Student: The target is a probable nicotinate-nucleotide adenylyltransferase from Thermotogae, possibly just one domain of it: MSSNTDCRYGIFGGTFDPVHNGHLIVATTALEALGLDKLYVVPAYVQPLKAGRSVAEFRIRLEWLQRSFCGNERIEVSAVESQFDSYSYTLLTVEHYSRLHDSKPFLLIGADSLKSFDRWYRYRQLLNSANLAVYPRNGIDISCELQRLGISSGFSVLSEVPVVEISSSVIRKRCSAGLSLNGFVPCVISDEVYQHYKK

The starting binder is a nanobody, numbered sequentially along its chain: QVQLVESGGGLVQAGGSLRLSCAASRSIFRIGAMGWYRQAPGKQRELVADIFINGRTDYADSVKGRFTIARDNAKNTAYLQMNSLKPEDTAVYYCNAHGPSDGLPALWGQGTQVTVSS

Predicted complex (target, then binder):
């Protein structure tokens, strides 16, 4: 068992509303490409004021993640953002695990997230606190976005991770249209996901 | 539209005090964090202090013990009490606000000049 100070680890954040097979592929291939000992999958905490109208409750999204990532000892689903009392800032998650491991994480983000990265809470401090690992998304020029953000070091481009064109919004649309989720979400959660979003 | 309205800057002698305020007018989303950054000539913008909706605070090391941040959640307003001011505190101070999660638009004020004379 390695010490916390020797652990090479990543953080994969998102809303996961719902989680889908694209997330699983990204998590698996990024873990391999970065040589990670551990990957934390971290759902954003969102208060359920209107969760049934726009975002599934945190408890439900967490449970779907736990069932979807079952079977990989190096992947851990984390509820840590529920401890932040009504907000979900990635910097706080990074700080939590940096203290635990006494080292910086790799922070996994999709290329599409680069477009708004400079709006993230204390994004410059976040860049100093984590090794940014960007996986490809359709139609996004990663080099162009990094240049626009002024990011010249402290990042990895994960070209080995497949471009996966599945999104949570596509899943939700398929549910409301009565279309199959086969191949889109893990079978273990498919019926629950369908029943949740079919309304 | 949503704007941040800043006030309270000016010129003060070293050792003096100033109080900055920042109000988020007509916000369409809940403000999870508010705070100040500052930028001295020729330097990068740096965090001074912020405060979360639950009252938790965070301060830059250079201002701990001298500055105090507070917020009035009902008014979406934050206040920065700056005591024992030093010439090194001279900068443009920018108010900043964020929604409850990453990816929502960050709000920035236009900045207010604070000048501390020796």
């Amino acid at each position: 068992m390695s010490s916390n100070t020797d652990c090479r680890y990543g953080i994969f954040g998102g809303t996961f509303d719902p989680v889908h097979n694209g997330h699983l592929i990204v998590a698996t291939t990024a873990l391999e490409a970065l040589g990670l000992d551990k990957l934390y999958v971290v759902p954003a905490y969102v208060q359920p004021l209107k969760a049934g109208r726009s975002v599934a409750e945190f408890r439900i999204r967490l449970e779907w993640l736990q069932r979807s990532f079952c079977g990989n000892e190096r992947i851990e689903v984390s509820a840590v953002e529920s401890q932040f009392d009504s907000y979900s800032y990635t910097l706080l998650t990074v700080e939590h695990y940096s203290r635990l491991h006494d080292s910086k994480p790799f922070l996994l983000i999709g290329a599409d997230s680069l477009k708004s990265f400079d709006r993230w809470y204390r994004y410059r401090q976040l860049l100093n606190s984590a090794n940014l690992a960007v996986y490809p998304r359709n139609g996004i020029d990663i080099s162009c976005e990094l240049q626009r953000l002024g990011i010249s070091s402290g990042f990895s481009v994960l070209s080995e991770v497949p471009v996966v064109e599945i999104s949570s919004s596509v899943i939700r649309k398929r549910c409301s249209a009565g279309l199959s989720l086969n191949g889109f979400v893990p079978c273990v959660i498919s019926d629950e996901v369908y029943q949740h979003y079919k309304k | 539209q949503v704007q941040l309205v800043e006030s309270g800057g000016g010129l003060v002698q070293a050792g003096g005090s100033l109080r900055l305020s920042c109000a988020a007018s007509r916000s369409i989303f809940r403000i999870g964090a508010m705070g100040w950054y500052r930028q001295a000539p020729g330097k990068q913008r740096e965090l001074v202090a912020d405060i979360f909706i639950n009252g938790r605070t965070d301060y830059a090391d250079s201002v701990k013990g001298r500055f105090t941040i507070a917020r009035d959640n009902a008014k979406n307003t934050a206040y920065l009490q700056m005591n024992s001011l030093k010439p090194e505190d001279t900068a443009v101070y920018y108010c900043n606000a964020h929604g409850p999660s990453d990816g929502l638009p960050a709000l920035w004020g236009q900045g207010t000049q604070v000048t501390v004379s020796s």

How does it sit?

Tutor: Mostly against target loops. The binder's Ala33 in CDR1 and His98 in CDR3 lie against the target's Tyr89 and Tyr121, while Phe52 in CDR2 meets Tyr87 and Tyr121. The binder's Asp50 and Asp58 form salt bridges with the target's Arg122, and its Asp102 hydrogen-bonds to Thr90. All structures and outcomes here are computed predictions, untested by experiment.

Student: What happens with the binder's Gly99 to Arg, in CDR3?

Tutor: Predicted affinity falls sharply. Glycine's backbone hydrogen-bonds to the target's Tyr89, but with arginine there is no reliable pose to inspect. A long, charged side chain may be hard to accommodate here. The starting sequence remains our working design.

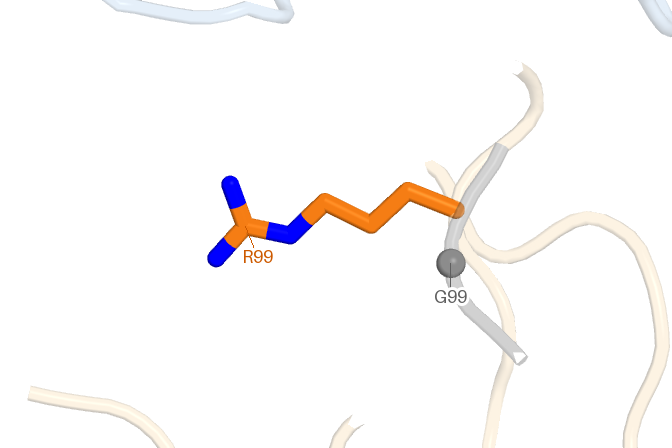
Gly99 to Arg, with old side chains gray, new ones orange and target residues blue in these close-ups, though none of the target is near enough to appear here. In every panel, a dashed line is a polar contact in that particular model; the discussion ignores those that don't recur across predictions.

Student: And Asn54 to Thr, in CDR2?

Tutor: Predicted affinity falls. Asparagine only grazes the target's Asp85 and Tyr87, whereas threonine rests against Asp85. That closer contact doesn't explain the loss, and the candidate is dropped.

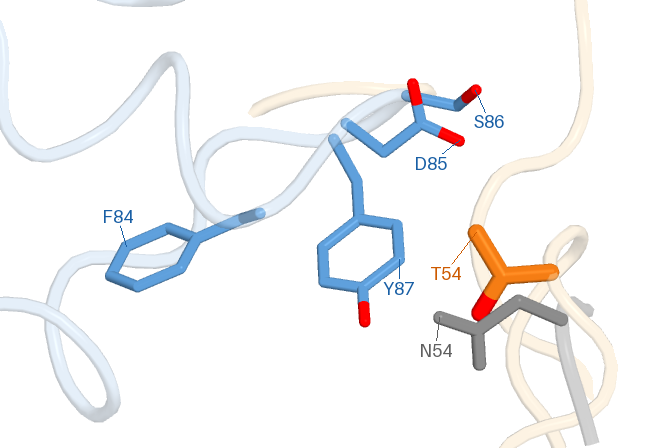
Asn54 to Thr beside the target's Phe84, Asp85, Ser86 and Tyr87.

Student: What about Ala33 to Val, in CDR1?

Tutor: That brings a large rise in predicted affinity. Like alanine, valine touches the target's Tyr89 and Tyr121 and makes a backbone hydrogen bond to Tyr89. With the same partners, its extra methyl groups probably fill the space against the rings more snugly. Val33 enters the working design.

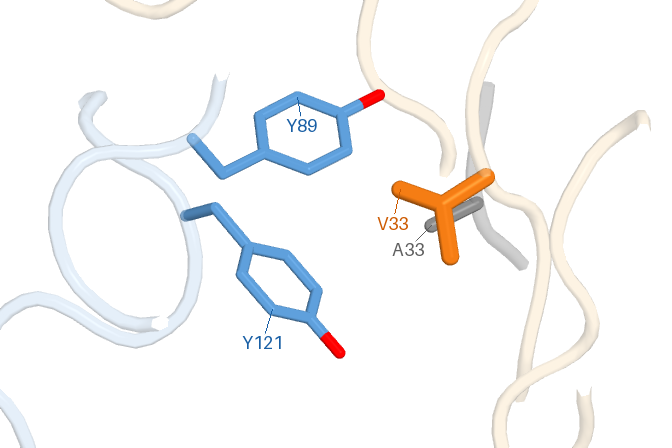
Ala33 to Val with the target's Tyr89 and Tyr121.

Student: Suppose we combine Ile28 to Trp, in CDR1, with Asn54 to Leu.

Tutor: Predicted affinity rises, and both are kept. Neither residue at 28 has a lasting target contact. Asn54, which in the working design hydrogen-bonds to and touches the target's Tyr87, gives way to a leucine spanning Asp85, Ser86 and Tyr87. The binder's Arg56 gains hydrogen bonds to the backbone of Phe84 and Asp85, while Asp50 loses its salt bridge and Val33 its hydrogen bond. Broader packing could explain the gain, but this pair cannot assign the credit.

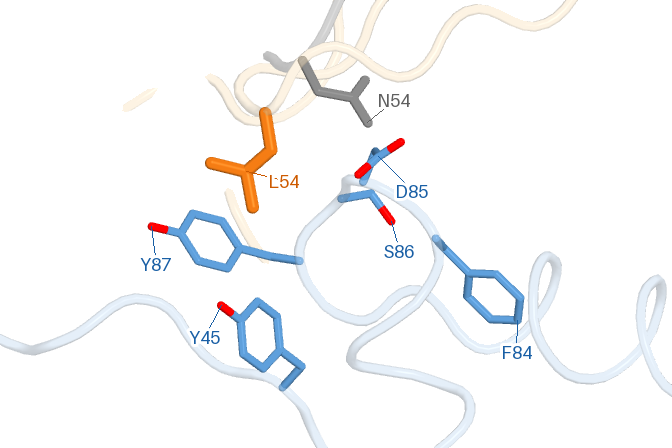
Asn54 to Leu near the target's Tyr45 and its loop from Phe84 to Tyr87.

Student: How does Arg56 to Tyr, in CDR2, fare?

Tutor: Predicted affinity falls a long way, so Arg56 stays. Arginine hydrogen-bonds to the backbone of the target's Phe84 and Asp85 and lies against Asp85 and Leu92. Tyrosine holds no consistent contact, and the binder's Leu54 lets go of Ser86 and Tyr87. A rigid ring seems a poor substitute for a flexible hydrogen-bond donor.

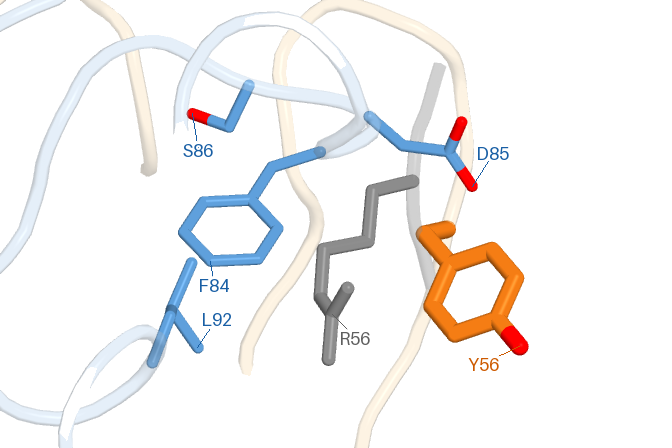
Arg56 to Tyr with the target's Phe84, Asp85, Ser86 and Leu92.

Student: What of Arg30 to Asn in CDR1, plus Ser101 to Thr in CDR3?

Tutor: Predicted affinity is essentially unchanged. Arginine leans on the target's Gln47, which asparagine only brushes. Serine and threonine alike make glancing contact with Ser88 and Tyr89. Both positions look peripheral, and neither mutation is adopted.

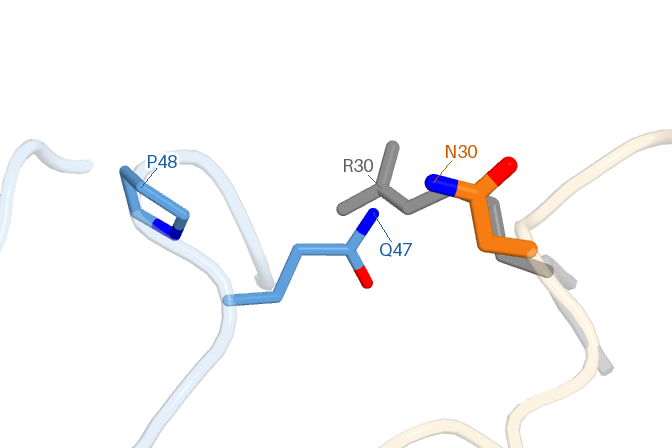
Arg30 to Asn beside the target's Gln47 and Pro48.

Student: And Gly99 to Pro?

Tutor: Predicted affinity rises. The backbone hydrogen bond to the target's Tyr89 persists. The binder's His98 gains packing on Tyr89 and Leu54 reaches Tyr45, though Arg56 loses its bond to Phe84. Proline restricts the backbone, so it may hold CDR3 in a suitable shape without projecting far. Pro99 joins the working design.

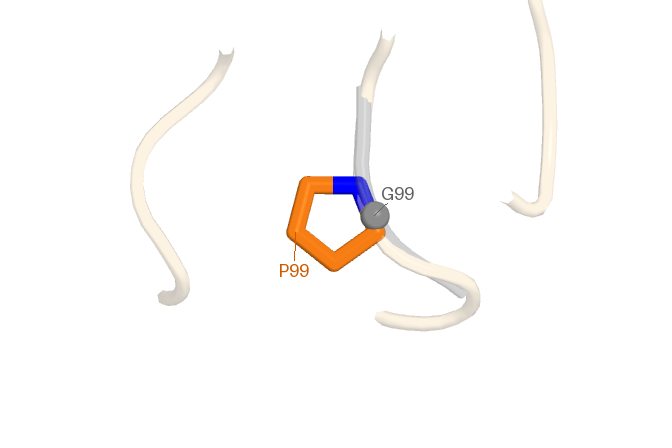
Gly99 to Pro, with no target residue near enough to draw.

Student: What if Leu54 goes back to Asn, while Leu104 in CDR3 becomes Ile?

Tutor: There is a steep fall in predicted affinity. Leu54 covers the target's Tyr45, Asp85, Ser86 and Tyr87; asparagine merely skims Asp85 and Tyr87. Position 104 trades a faint touch on Arg119 for packing on Leu49. The binder shifts, and its Phe52 leaves Ser86 and Leu92. Either mutation could contribute, and both are discarded.

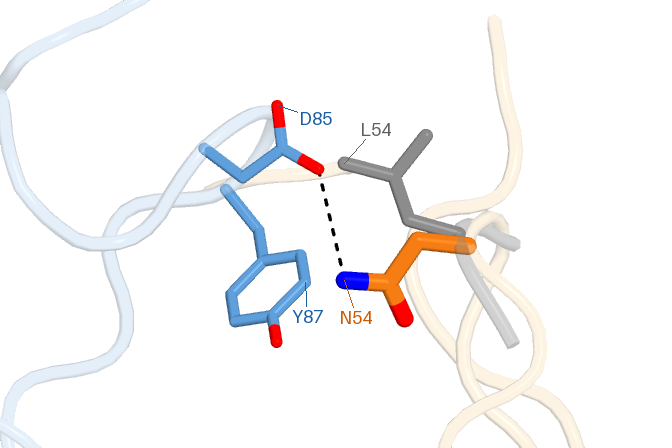
Leu54 to Asn with the target's Asp85 and Tyr87, the old binder overlaid on the new pose.

Student: How about Leu54 to Val alone?

Tutor: Predicted affinity falls heavily, so Leu54 is retained. Valine is also hydrophobic, but in place of leucine's broad contact it scarcely reaches the target's Asp85 and Tyr87. The binder's Phe52 again loses Ser86 and Leu92, and Arg56 loses its backbone bond to Asp85. Together with asparagine and threonine, this suggests the site needs both nonpolar surface and reach.

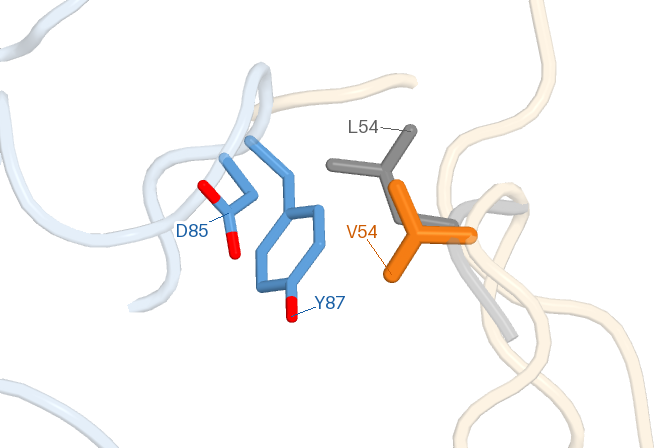
Leu54 to Val with the target's Asp85 and Tyr87, the old binder overlaid on the new pose.

Student: What does Val33 to Ile do alongside Pro99 to His?

Tutor: Predicted affinity falls greatly. No dependable pose emerges to compare with Val33's packing on the target's Tyr89 and Tyr121, or Pro99's bond to Tyr89. Both replacements are larger, so crowding is plausible, but we can't say which matters. The working design stands.

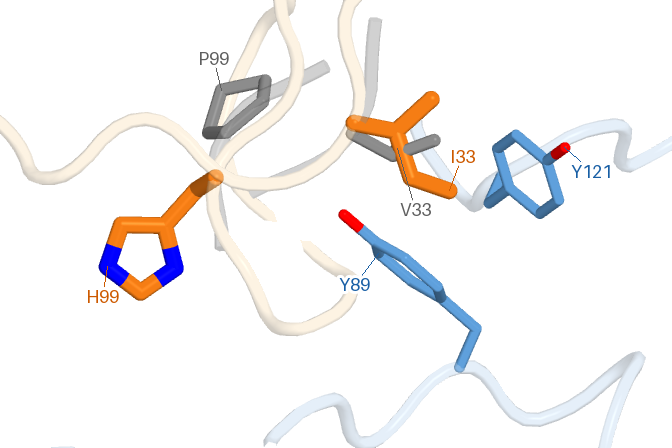
Val33 to Ile and Pro99 to His, with the target's Tyr89 and Tyr121.

Student: And Asp50 to Leu, in CDR2?

Tutor: The fall in predicted affinity is large. Aspartate touches and hydrogen-bonds to the target's Tyr121, while leucine hardly meets Tyr121 or Arg122. The binder's framework Leu47 also leaves Arg122, and Leu54 leaves Tyr45 and Tyr87. This spot appears to need a hydrogen-bonding partner, which leucine's side chain cannot be. Asp50 stays.

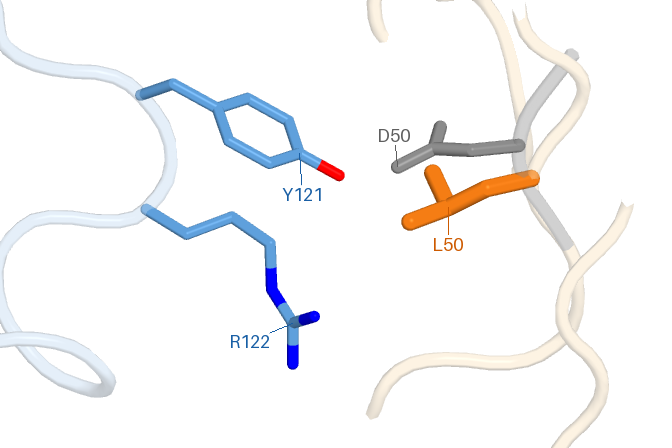
Asp50 to Leu beside the target's Tyr121 and Arg122.

Student: What about Phe52 to Tyr with Ser101 to Val?

Tutor: Predicted affinity falls markedly, and neither is kept. Phenylalanine nestles against the target's Ser86, Tyr89, Leu92 and Tyr121. Tyrosine keeps Tyr89 and Tyr121, hydrogen-bonds to the latter and adds Tyr87, but loses Ser86 and Leu92. Val101 meets Val46, where serine only brushed Ser88 and Tyr89. The added hydroxyl may reposition the ring, though the valine could also be responsible.

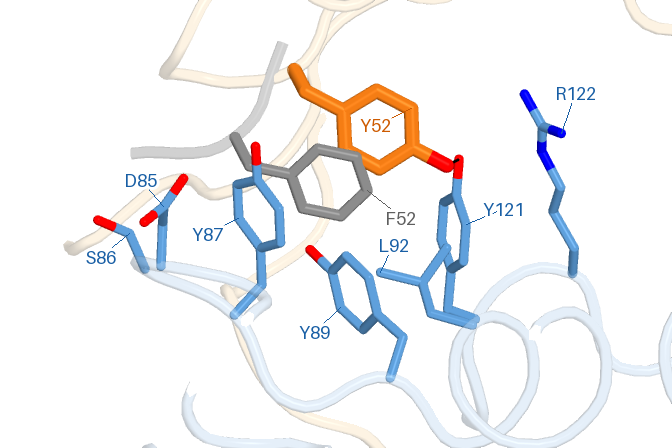
Phe52 to Tyr among target residues including Ser86, Tyr87, Tyr89, Leu92 and Tyr121.

Student: How do Pro99 to Leu and Gly103 to Asn, both in CDR3, turn out?

Tutor: Predicted affinity falls far below the working design's. Leu99 preserves the backbone bond to the target's Tyr89. Gly103's backbone hydrogen-bonds to Arg119, but asparagine bonds to Thr15 instead. The binder moves, and its Leu54 loses Tyr45 and Ser86. Added bulk at either position might reshape the loop, and the pair is set aside.

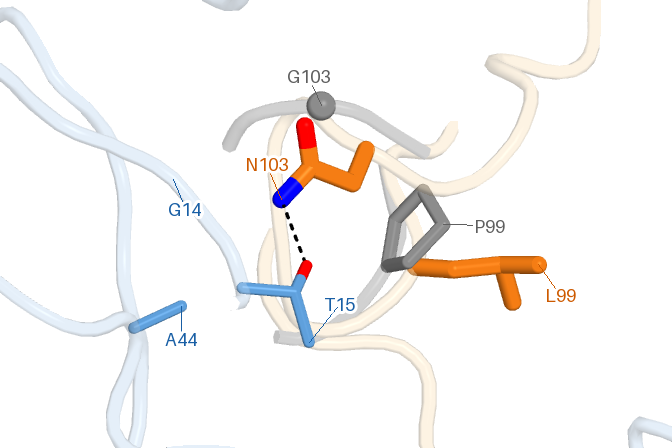
Gly103 to Asn and Pro99 to Leu with the target's Gly14, Thr15 and Ala44, the old binder overlaid on the new pose.

Student: And Gly32 to Asn, in CDR1, with Gly103 to Glu?

Tutor: Predicted affinity falls substantially, so both glycines stay. Gly32 just grazes the target's Tyr89, whereas asparagine hydrogen-bonds to Ser86 and Tyr89 and touches Tyr87. Glu103 swaps Arg119 for Thr15, and the pose moves, costing the binder's Phe52, Ile53 and Leu54 some packing. Glycine may be what lets 103 approach Arg119, although neither replacement there comes alone.

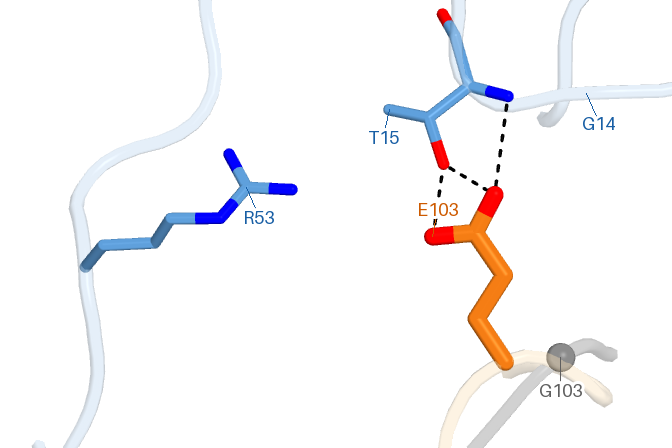
Gly103 to Glu with the target's Gly14, Thr15 and Arg53, the old binder overlaid on the new pose.

Student: What does Arg30 to Phe do?

Tutor: It leaves predicted affinity about level. Arginine's contact with the target's Gln47 disappears, and phenylalanine finds no stable partner. As with asparagine here, that contact seems to count for little. The working design keeps Arg30.

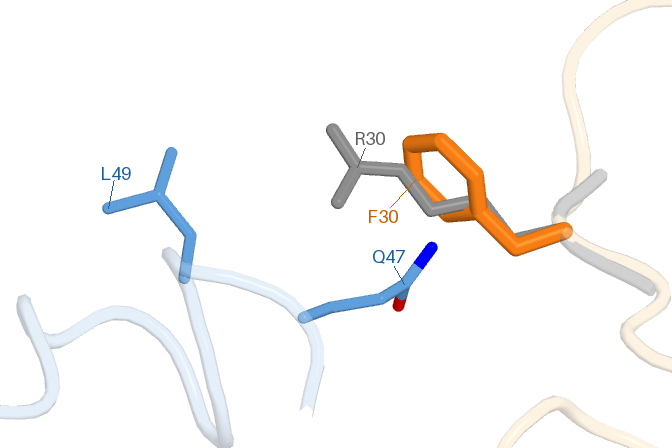
Arg30 to Phe near the target's Gln47 and Leu49.

Student: And Arg56 to Leu?

Tutor: Predicted affinity falls steeply, so Arg56 remains. Leucine retains the backbone bond to the target's Asp85 and the packing on Asp85 and Leu92, but gives up Phe84. The binder's Leu54 also loses Tyr45. Given the tyrosine result too, arginine's length and positive charge near acidic Asp85 may both matter.

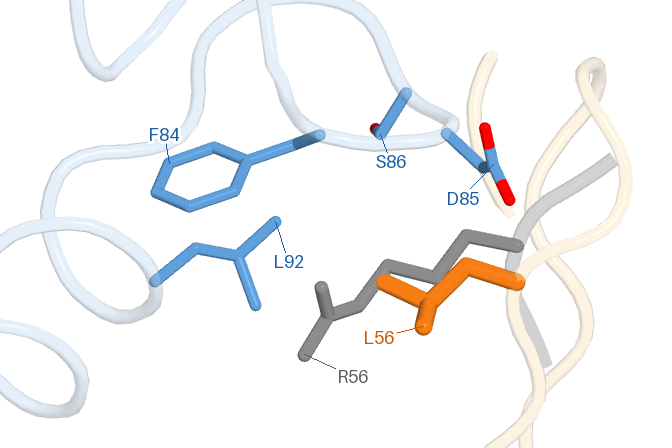
Arg56 to Leu with the target's Phe84, Asp85, Ser86 and Leu92.

Student: Which design comes out best overall?

Tutor: The one carrying Ile28 to Trp, Ala33 to Val, Asn54 to Leu and Gly99 to Pro. Its predicted affinity is far above the start's, and its interface is confidently modelled: QVQLVESGGGLVQAGGSLRLSCAASRSWFRIGVMGWYRQAPGKQRELVADIFILGRTDYADSVKGRFTIARDNAKNTAYLQMNSLKPEDTAVYYCNAHPPSDGLPALWGQGTQVTVSS

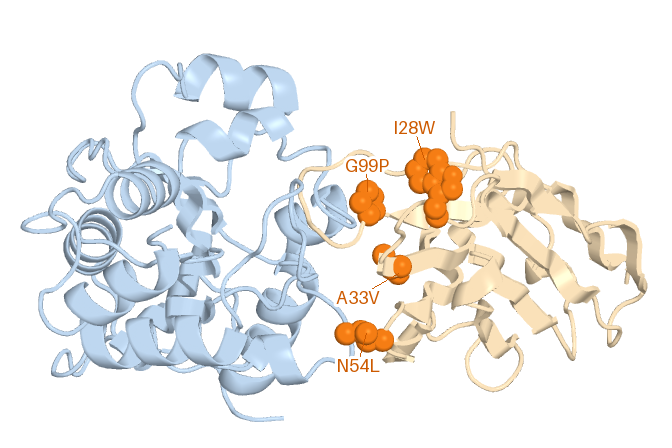
The final complex, target pale blue and binder pale orange, with side chains that differ from the start as orange spheres.

Student: So what does this target want from a binder?

Tutor: The predictions favor close packing around the target's Tyr89 and Tyr121, using a compact valine at binder position 33, phenylalanine at 52 and histidine at 98, with Asp50 hydrogen-bonding to Tyr121. Along the target loop from Phe84 to Tyr87, they favor leucine's nonpolar reach at 54 and a long, basic arginine at 56. In CDR3 they favor proline at 99 and probably glycine at 103, beside the target's Arg119. Asp102 bonds to Thr90 in both the starting and final designs, but is never varied. Position 30 looks tolerant, and Trp28's contribution is unresolved.

The predictions argue against long or bulky side chains at 99, shorter ones at 54, and tyrosine or leucine at 56. They also disfavor trading Asp50's polar contact for a hydrophobic one. Salt bridges to the target's Arg122 return in many candidates with much lower predicted affinity, so avoid pursuing them at the expense of the packing made by the binder's Phe52 and Leu54.